Scientist: The target is a DUF3846 domain-containing protein from Oscillospiraceae, possibly just one domain of it. Its sequence is: MSQWKITKLVLSLRRENKRPGETASIHQTYKEAEITPALLEDMRSLLLQGKITRVEIDNETEYIGMSIFIEGQKSQIGIVDEMNEVVYYYSNGSQSQKPVDIGSSTFEEWMICNQPETMLSILSKFIESGERLDTVLWESEEV

The starting design is a 78-residue minibinder: MSPLAKKLAKIARETVKEIEDNPEIYEAMTEDEKRAFQHLKNLLEGIEGSPMSDATLSYDLAVYIRIFTRVIREFRAQ

Predicted starting complex, target first:
Amino acid sequence: MSQWKITKLVLSLRRENKRPGETASIHQTYKEAEITPALLEDMRSLLLQGKITRVEIDNETEYIGMSIFIEGQKSQIGIVDEMNEVVYYYSNGSQSQKPVDIGSSTFEEWMICNQPETMLSILSKFIESGERLDTVLWESEEV
Amino acid sequence: MSPLAKKLAKIARETVKEIEDNPEIYEAMTEDEKRAFQHLKNLLEGIEGSPMSDATLSYDLAVYIRIFTRVIREFRAQ
């Protein structure tokens, strides 16, 4: 296929004033027709406000997806290419495998992005083109 | 599920089984690793009804497999 497009977007929003029995996050799923420039601008605003805990973005035609976990200034960013069976992880250039939590998930320290503007640039590049931002480091893993 | 998600789910189940069959591995894990282990088990238990895309599922499984393959390997190297 020759045209990049996002076919599914899931936003996980941190629940304010959680009541007993409620989950920590609320999930909002958007189909391709609902993924408009206005929605993407709303998403960027929510990211800047620290209200989003996870973004899941898929091109279901090309079988490529991005996942971002977010907590405070920290994020973890990955891209899976299903067809080629490869995962790409953002790398901060460290070699530290020390566990670091983001929300209820655990990652290795070298995977952690500590610059929200970098995370937003990576997200924007992927939405636009499906490509990894080429000004940052990525580690690939055949899976 | 996609072929990749199925492959990774199988590997993840084998990884969970190895830890459950060898409880000393689990006991040596950090609290963060123990919490992550429970999350992996929950993911696998609910996998058939999950609304996650195949790509997101594959990503989550790949991350957990990486973590717990290392946990097992390091335990056995001592």

What is the site like?

Colleague: It is mostly strands, with a hydrophobic patch including V80, V87, Y89 and F107, and acidic residues such as E82, D101 and E108 nearby. The binder's fourth helix lies across it, with its first and third helices also making contact. All structures and effects here are computed, not measured by experiment.

Scientist: Call the best design so far the parent sequence. Could L4I with E74D weaken its interaction with the target?

Colleague: Unlikely; the pair is predicted to strengthen it, and both mutations carry forward. In the binder's first helix, isoleucine touches the target's E82, E85 and V143, just as leucine does. In the fourth, D74 gives up a marginal contact with the target's Q97. Contacts elsewhere come and go, leaving the gain unexplained and neither mutation with clear credit.

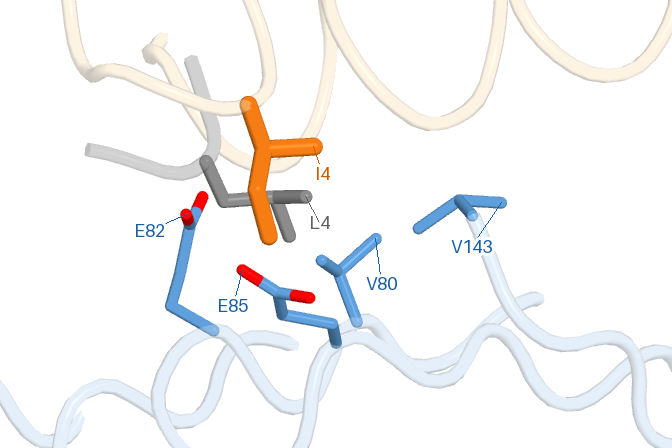
L4I beside target residues E82, E85 and V143, with the old side chain gray, the new one orange and the target's residues blue. Dashes in these pictures mark polar contacts in a single prediction; a bond that most other predictions lack is treated as absent in the text.

Scientist: Does T56S favour or disfavour binding?

Colleague: It strongly disfavours predicted binding. The binder's T56, in the fourth helix, hydrogen-bonds to the target's E56 and S67 and nestles against both and F69. Serine keeps only the E56 hydrogen bond, and the binder shifts position. Threonine's methyl group probably fills space and steadies the hydroxyl between its partners.

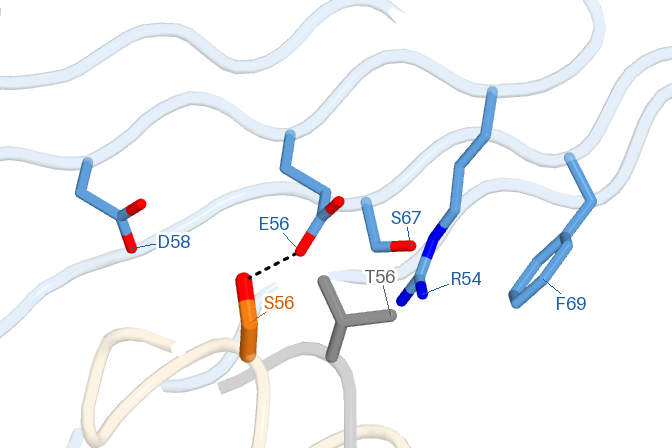
T56S with target residues E56, S67 and F69.

Scientist: How does I4L with R35L look for binding?

Colleague: Poor; predicted binding deteriorates. Restoring leucine at position 4 keeps the same neighbours, but L35, in the third helix, cannot form arginine's salt bridge with the target's D101 and loses steady contact. That is a plausible cause, although the reversion may contribute too.

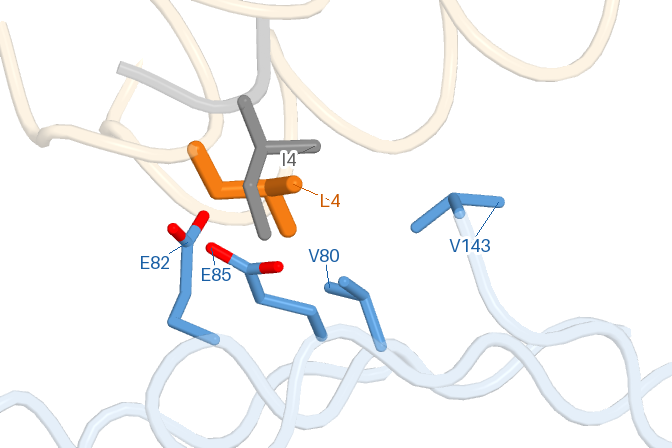
I4L with target residues E82, E85 and V143.

Scientist: Would you expect D32E with Y64F to destabilise the complex?

Colleague: Yes, it is likely destabilised. Lengthening the third helix's acidic residue takes it from the target's P99 to D101, bringing like charges together. In the fourth helix, F64 lacks the hydroxyl that bonds to the backbone of the target's T106, and loses its packing there too. Either change could be responsible.

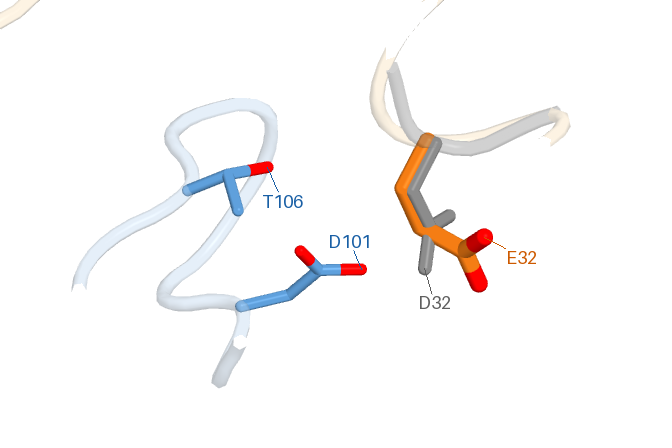
D32E near target residues D101 and T106, with the old binder laid onto the new pose.

Scientist: Could D60E weaken the interaction?

Colleague: Unlikely; it should strengthen it, according to the predictions, so this candidate becomes the parent sequence. Both acids, in the fourth helix, rest against the target's F69 and hydrogen-bond to S105. The binder's Y59 now also reaches F69, while its M52 lets go. Glutamate's extra length may allow a more comfortable fit, though the contacts alone don't establish that.

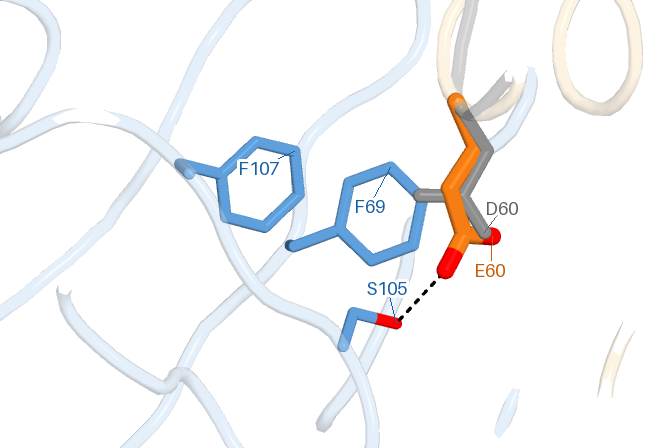
D60E with target residues F69, S105 and F107.

Scientist: Comment on whether I4V with R35K favours or disfavours binding.

Colleague: It is predicted to do neither, so the parent sequence stays. The smaller valine still touches the target's E82 and E85, and lysine preserves the salt bridge with its D101. Either positive side chain seems to serve at position 35.

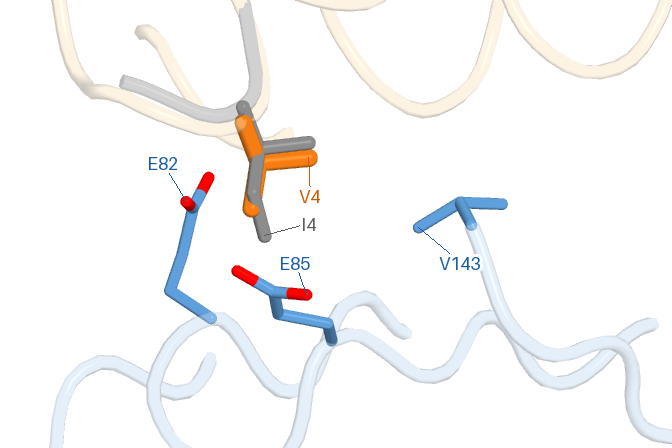
I4V with target residues E82, E85 and V143.

Scientist: How about H39Y with E60L?

Colleague: Unremarkable, with predicted binding about unchanged. In the third helix, tyrosine keeps histidine's packing against the target's D101 and S104 but loses the hydrogen bonds to T106 and the S104 backbone. L60 trades its hydrogen bond for packing across the target's F69, S105 and F107. Added hydrophobic contact may offset the polar losses.

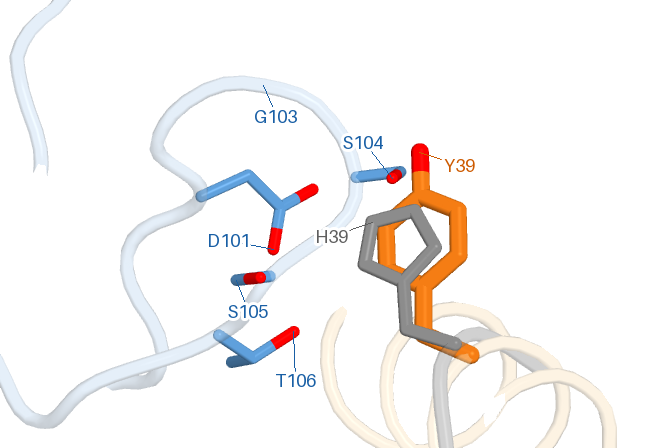
H39Y with target residues D101, S104 and T106.

Scientist: Would S2K with T56L destabilise the complex?

Colleague: Yes, the model has it destabilised. Near the binder's N-terminus, K2 turns a hydrogen bond with the target's E82 into a salt bridge. L56 lies against the target's R54, E56 and F69 but cannot make threonine's hydrogen bonds. Given the serine result, I suspect position 56, though this pair doesn't isolate it.

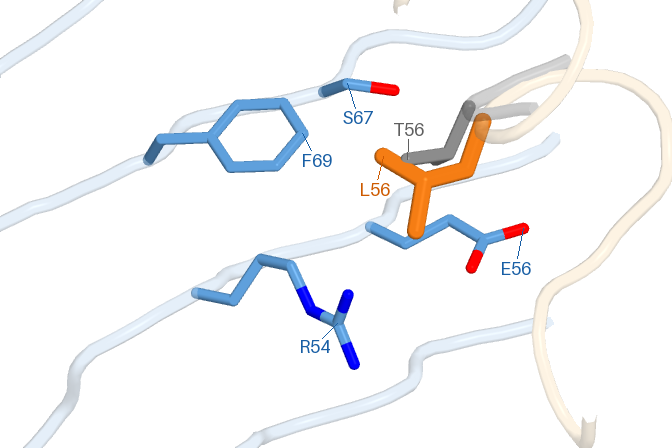
T56L with target residues R54, E56, S67 and F69.

Scientist: Could Y59F with R70M weaken the interaction?

Colleague: Unlikely; it is expected to stay similar. Both sit in the fourth helix. F59 loses hydrogen bonds to the target's Q76 and I77 backbone, but its ring still covers G78, V80, V87 and Y89. M70 stays against the target's Q97 while giving up a hydrogen bond there and the E108 salt bridge. The retained packing may be enough.

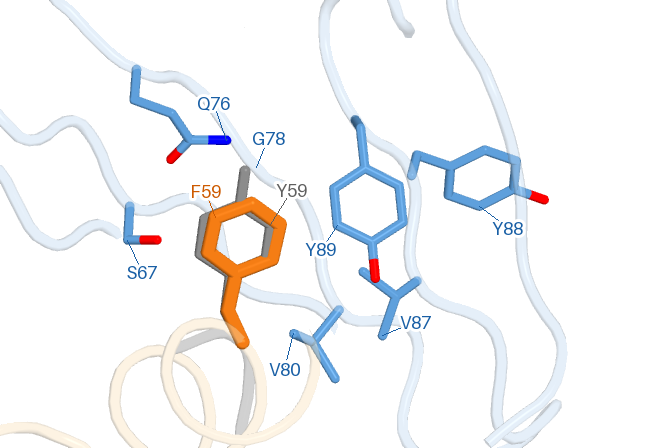
Y59F with target residues Q76, G78, V80, V87 and Y89.

Scientist: Does R66H favour or disfavour binding?

Colleague: Neither, in the prediction. Arginine, in the fourth helix, forms salt bridges with the target's E108 and E141, whereas histidine just hydrogen-bonds to E108. The bridges appear dispensable, perhaps because water competes well for such charges.

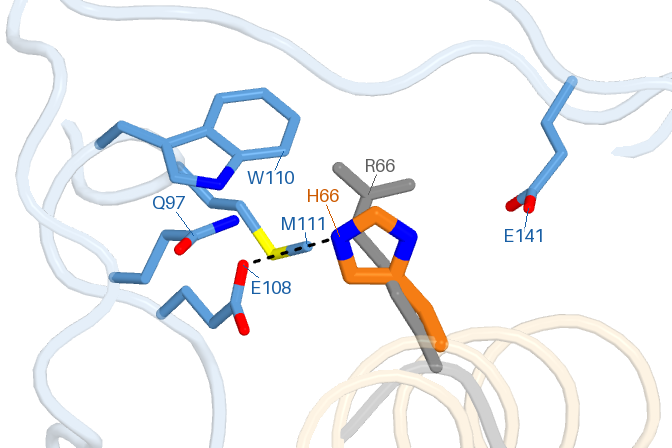
R66H with target residues E108 and E141.

Scientist: How does A36F with R70E look?

Colleague: Poor; modelled binding deteriorates. In the third helix, phenylalanine extends alanine's contact with the target's T106 to P99, F107 and E108. E70 only grazes the target's Q97 and replaces E108's positive partner with a negative charge. Since losing that bridge is tolerated in the methionine candidate, charge reversal or crowding by the ring seems the likelier cause.

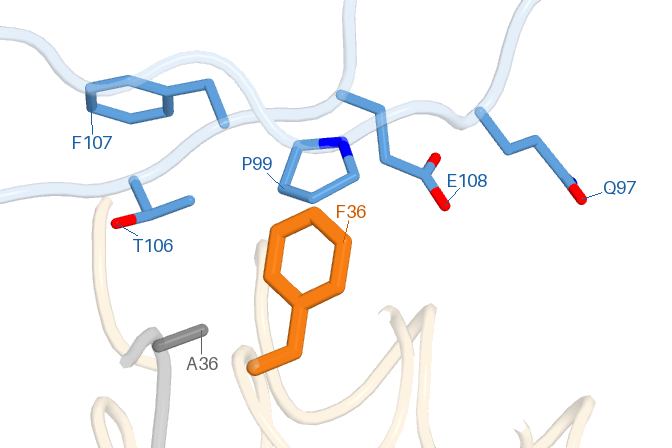
A36F with target residues P99, T106, F107 and E108.

Scientist: Would you expect P51T with V63L to destabilise the complex?

Colleague: Yes, it is likely destabilised. T51, in the loop before the fourth helix, adds a hydrogen bond to its neighbour, the target's H27. Within that helix, L63 meets the same target residues as valine: Y89, F107 and M111. Those contacts don't explain the decline. Leucine's bulk or the loss of proline's rigidity might.

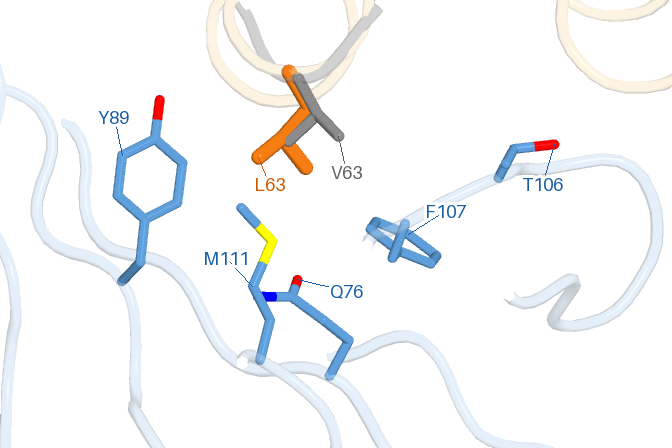
V63L with target residues Y89, F107 and M111.

Scientist: Could T15I with A55K weaken the interaction?

Colleague: Unlikely; predicted binding stays similar. Position 15, in the first helix, has no lasting target contact either way. Early in the fourth helix, alanine only brushes the target, whereas lysine lies along its Y63, I64, G65 and V80 and forms salt bridges with D58 and E82. None of that brings an evident gain.

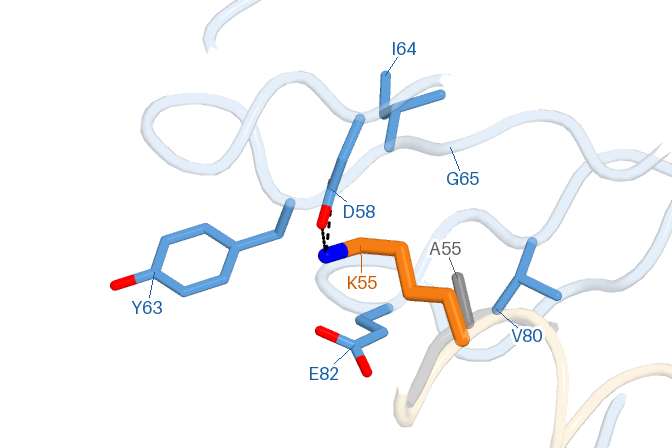
A55K with target residues D58, Y63, I64, V80 and E82.

Scientist: And does A55K alone favour or disfavour binding?

Colleague: It is predicted to do neither. The same salt bridges form, so T15I is apparently not hiding a benefit. Immobilising lysine and stripping water from the charges may cost what the bridges return. The binder's S58 also loses contact with the target's V80.

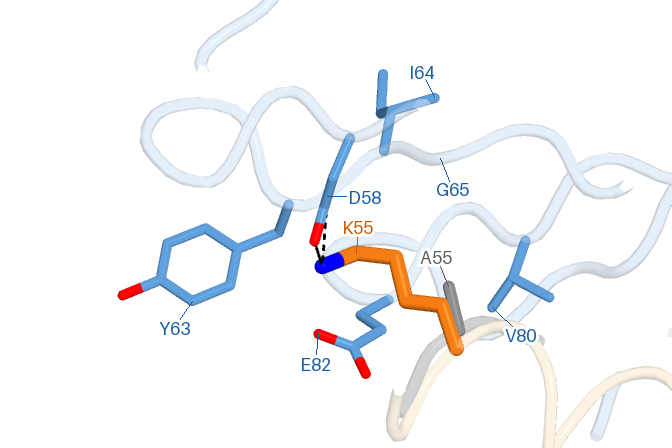
A55K alone, with target residues D58, V80 and E82.

Scientist: How does E60Q with R66L look for binding?

Colleague: Unremarkable, with computed binding much the same. Glutamine keeps glutamate's contacts with the target's F69 and S105, suggesting that position 60 needs no charge. L66 abandons the salt bridges and settles against the target's Y89 and M111, so hydrophobic packing may substitute for them.

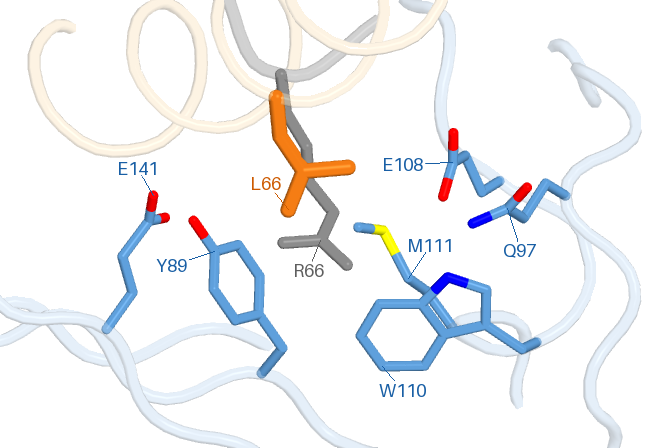
R66L with target residues Y89, E108, M111 and E141.

Scientist: Would you expect A55F to destabilise the complex?

Colleague: No, stability likely stays the same. The ring covers much the same target surface as lysine, including D58, Y63, I64, V80 and E82. There is evidently room here, but filling it earns little, perhaps because the surface is partly acidic.

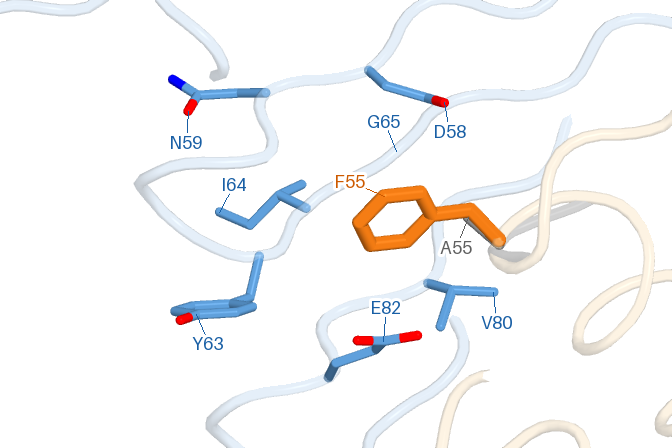
A55F with target residues D58, Y63, I64, V80 and E82.

Scientist: Could Y59R weaken the interaction?

Colleague: Unlikely; it is predicted to stay similar. Arginine loses the target's Y89 and I77 but still lies over F69, G78, V80 and V87, hydrogen-bonding to Q76 and now S67. Its long chain and flat tip may stand in for the ring.

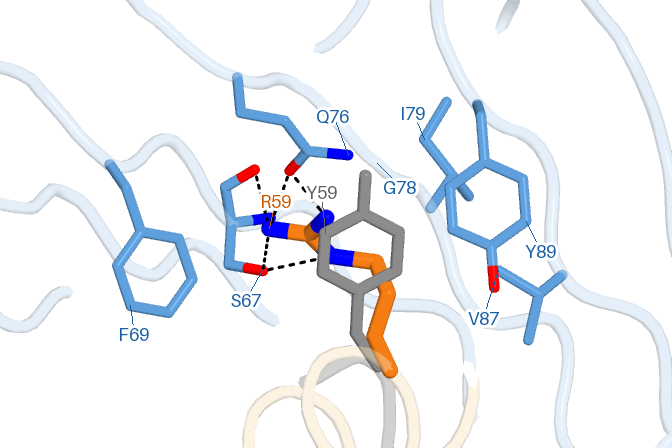
Y59R with target residues S67, F69, Q76, G78 and V87.

Scientist: Comment on whether H39Q with T56N favours or disfavours binding.

Colleague: The pair disfavours predicted binding. Q39 remains well connected, hydrogen-bonding to the target's D101, T106 and S105 backbone. N56 keeps the hydrogen bond to the target's S67 but loses the one to E56, along with the F69 contact. That fits a preference for threonine's shape and hydroxyl, though Q39 may share the blame.

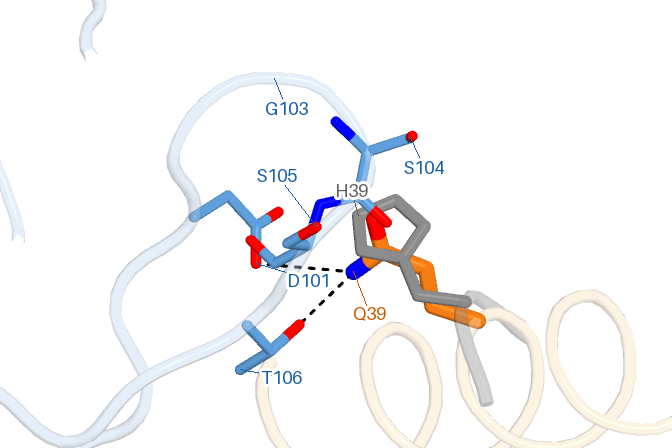
H39Q with target residues D101, S104, S105 and T106.

Scientist: How does I4V look on its own?

Colleague: Unremarkable, with predicted binding essentially unchanged. Valine touches the target's E82 and E85 as isoleucine does, so the extra carbon appears to add little.

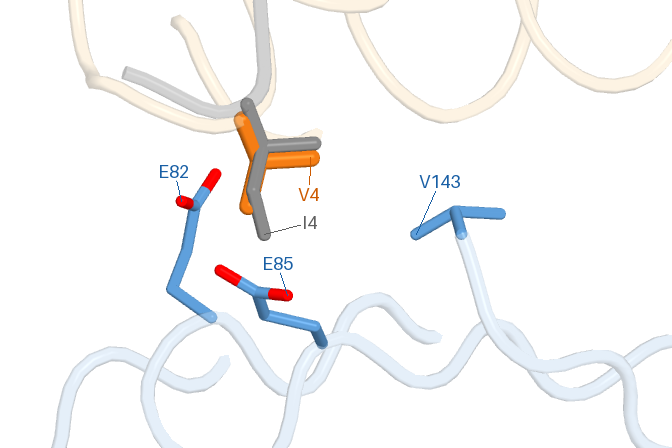
I4V alone, with target residues E82, E85 and V143.

Scientist: Which design comes out best overall?

Colleague: The one carrying L4I, D60E and E74D, which is predicted to bind far better than the start, with a confidently modelled interface. Its sequence is: MSPIAKKLAKIARETVKEIEDNPEIYEAMTEDEKRAFQHLKNLLEGIEGSPMSDATLSYELAVYIRIFTRVIRDFRAQ

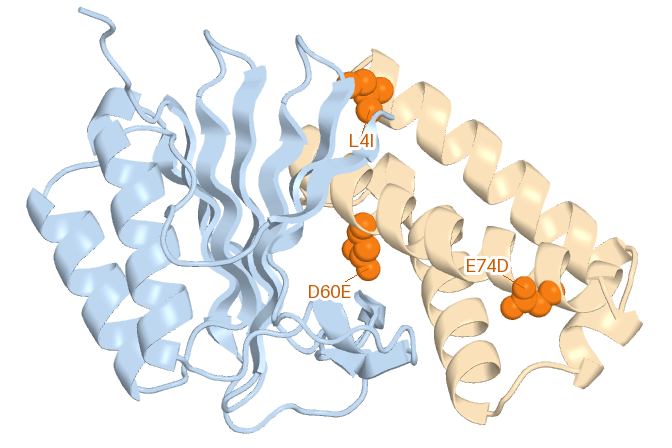
The final complex, with the target pale blue, the binder pale orange and the side chains that differ from the start as orange spheres.

Scientist: What does this target want from a binder?

Colleague: The predictions favour an interface built on the fourth helix. The clearest preference is threonine at binder position 56, against the target's E56, S67 and F69. Position 59 suits a large side chain covering the hydrophobic patch, whether tyrosine, phenylalanine or arginine. At 60, glutamate beats aspartate, while glutamine and leucine are tolerated in paired mutations.

On evidence from pairs, the predictions also favour a positive residue at binder position 35 facing the target's D101, and keeping A36, P51, V63 and Y64. Isoleucine or valine serves at 4, and positions 55 and 66 accept varied chemistry, though extra contacts at 55 bring no gain. Above all, avoid replacing T56, and be wary of glutamate at 32 or 70, close to the target's acidic D101 and E108.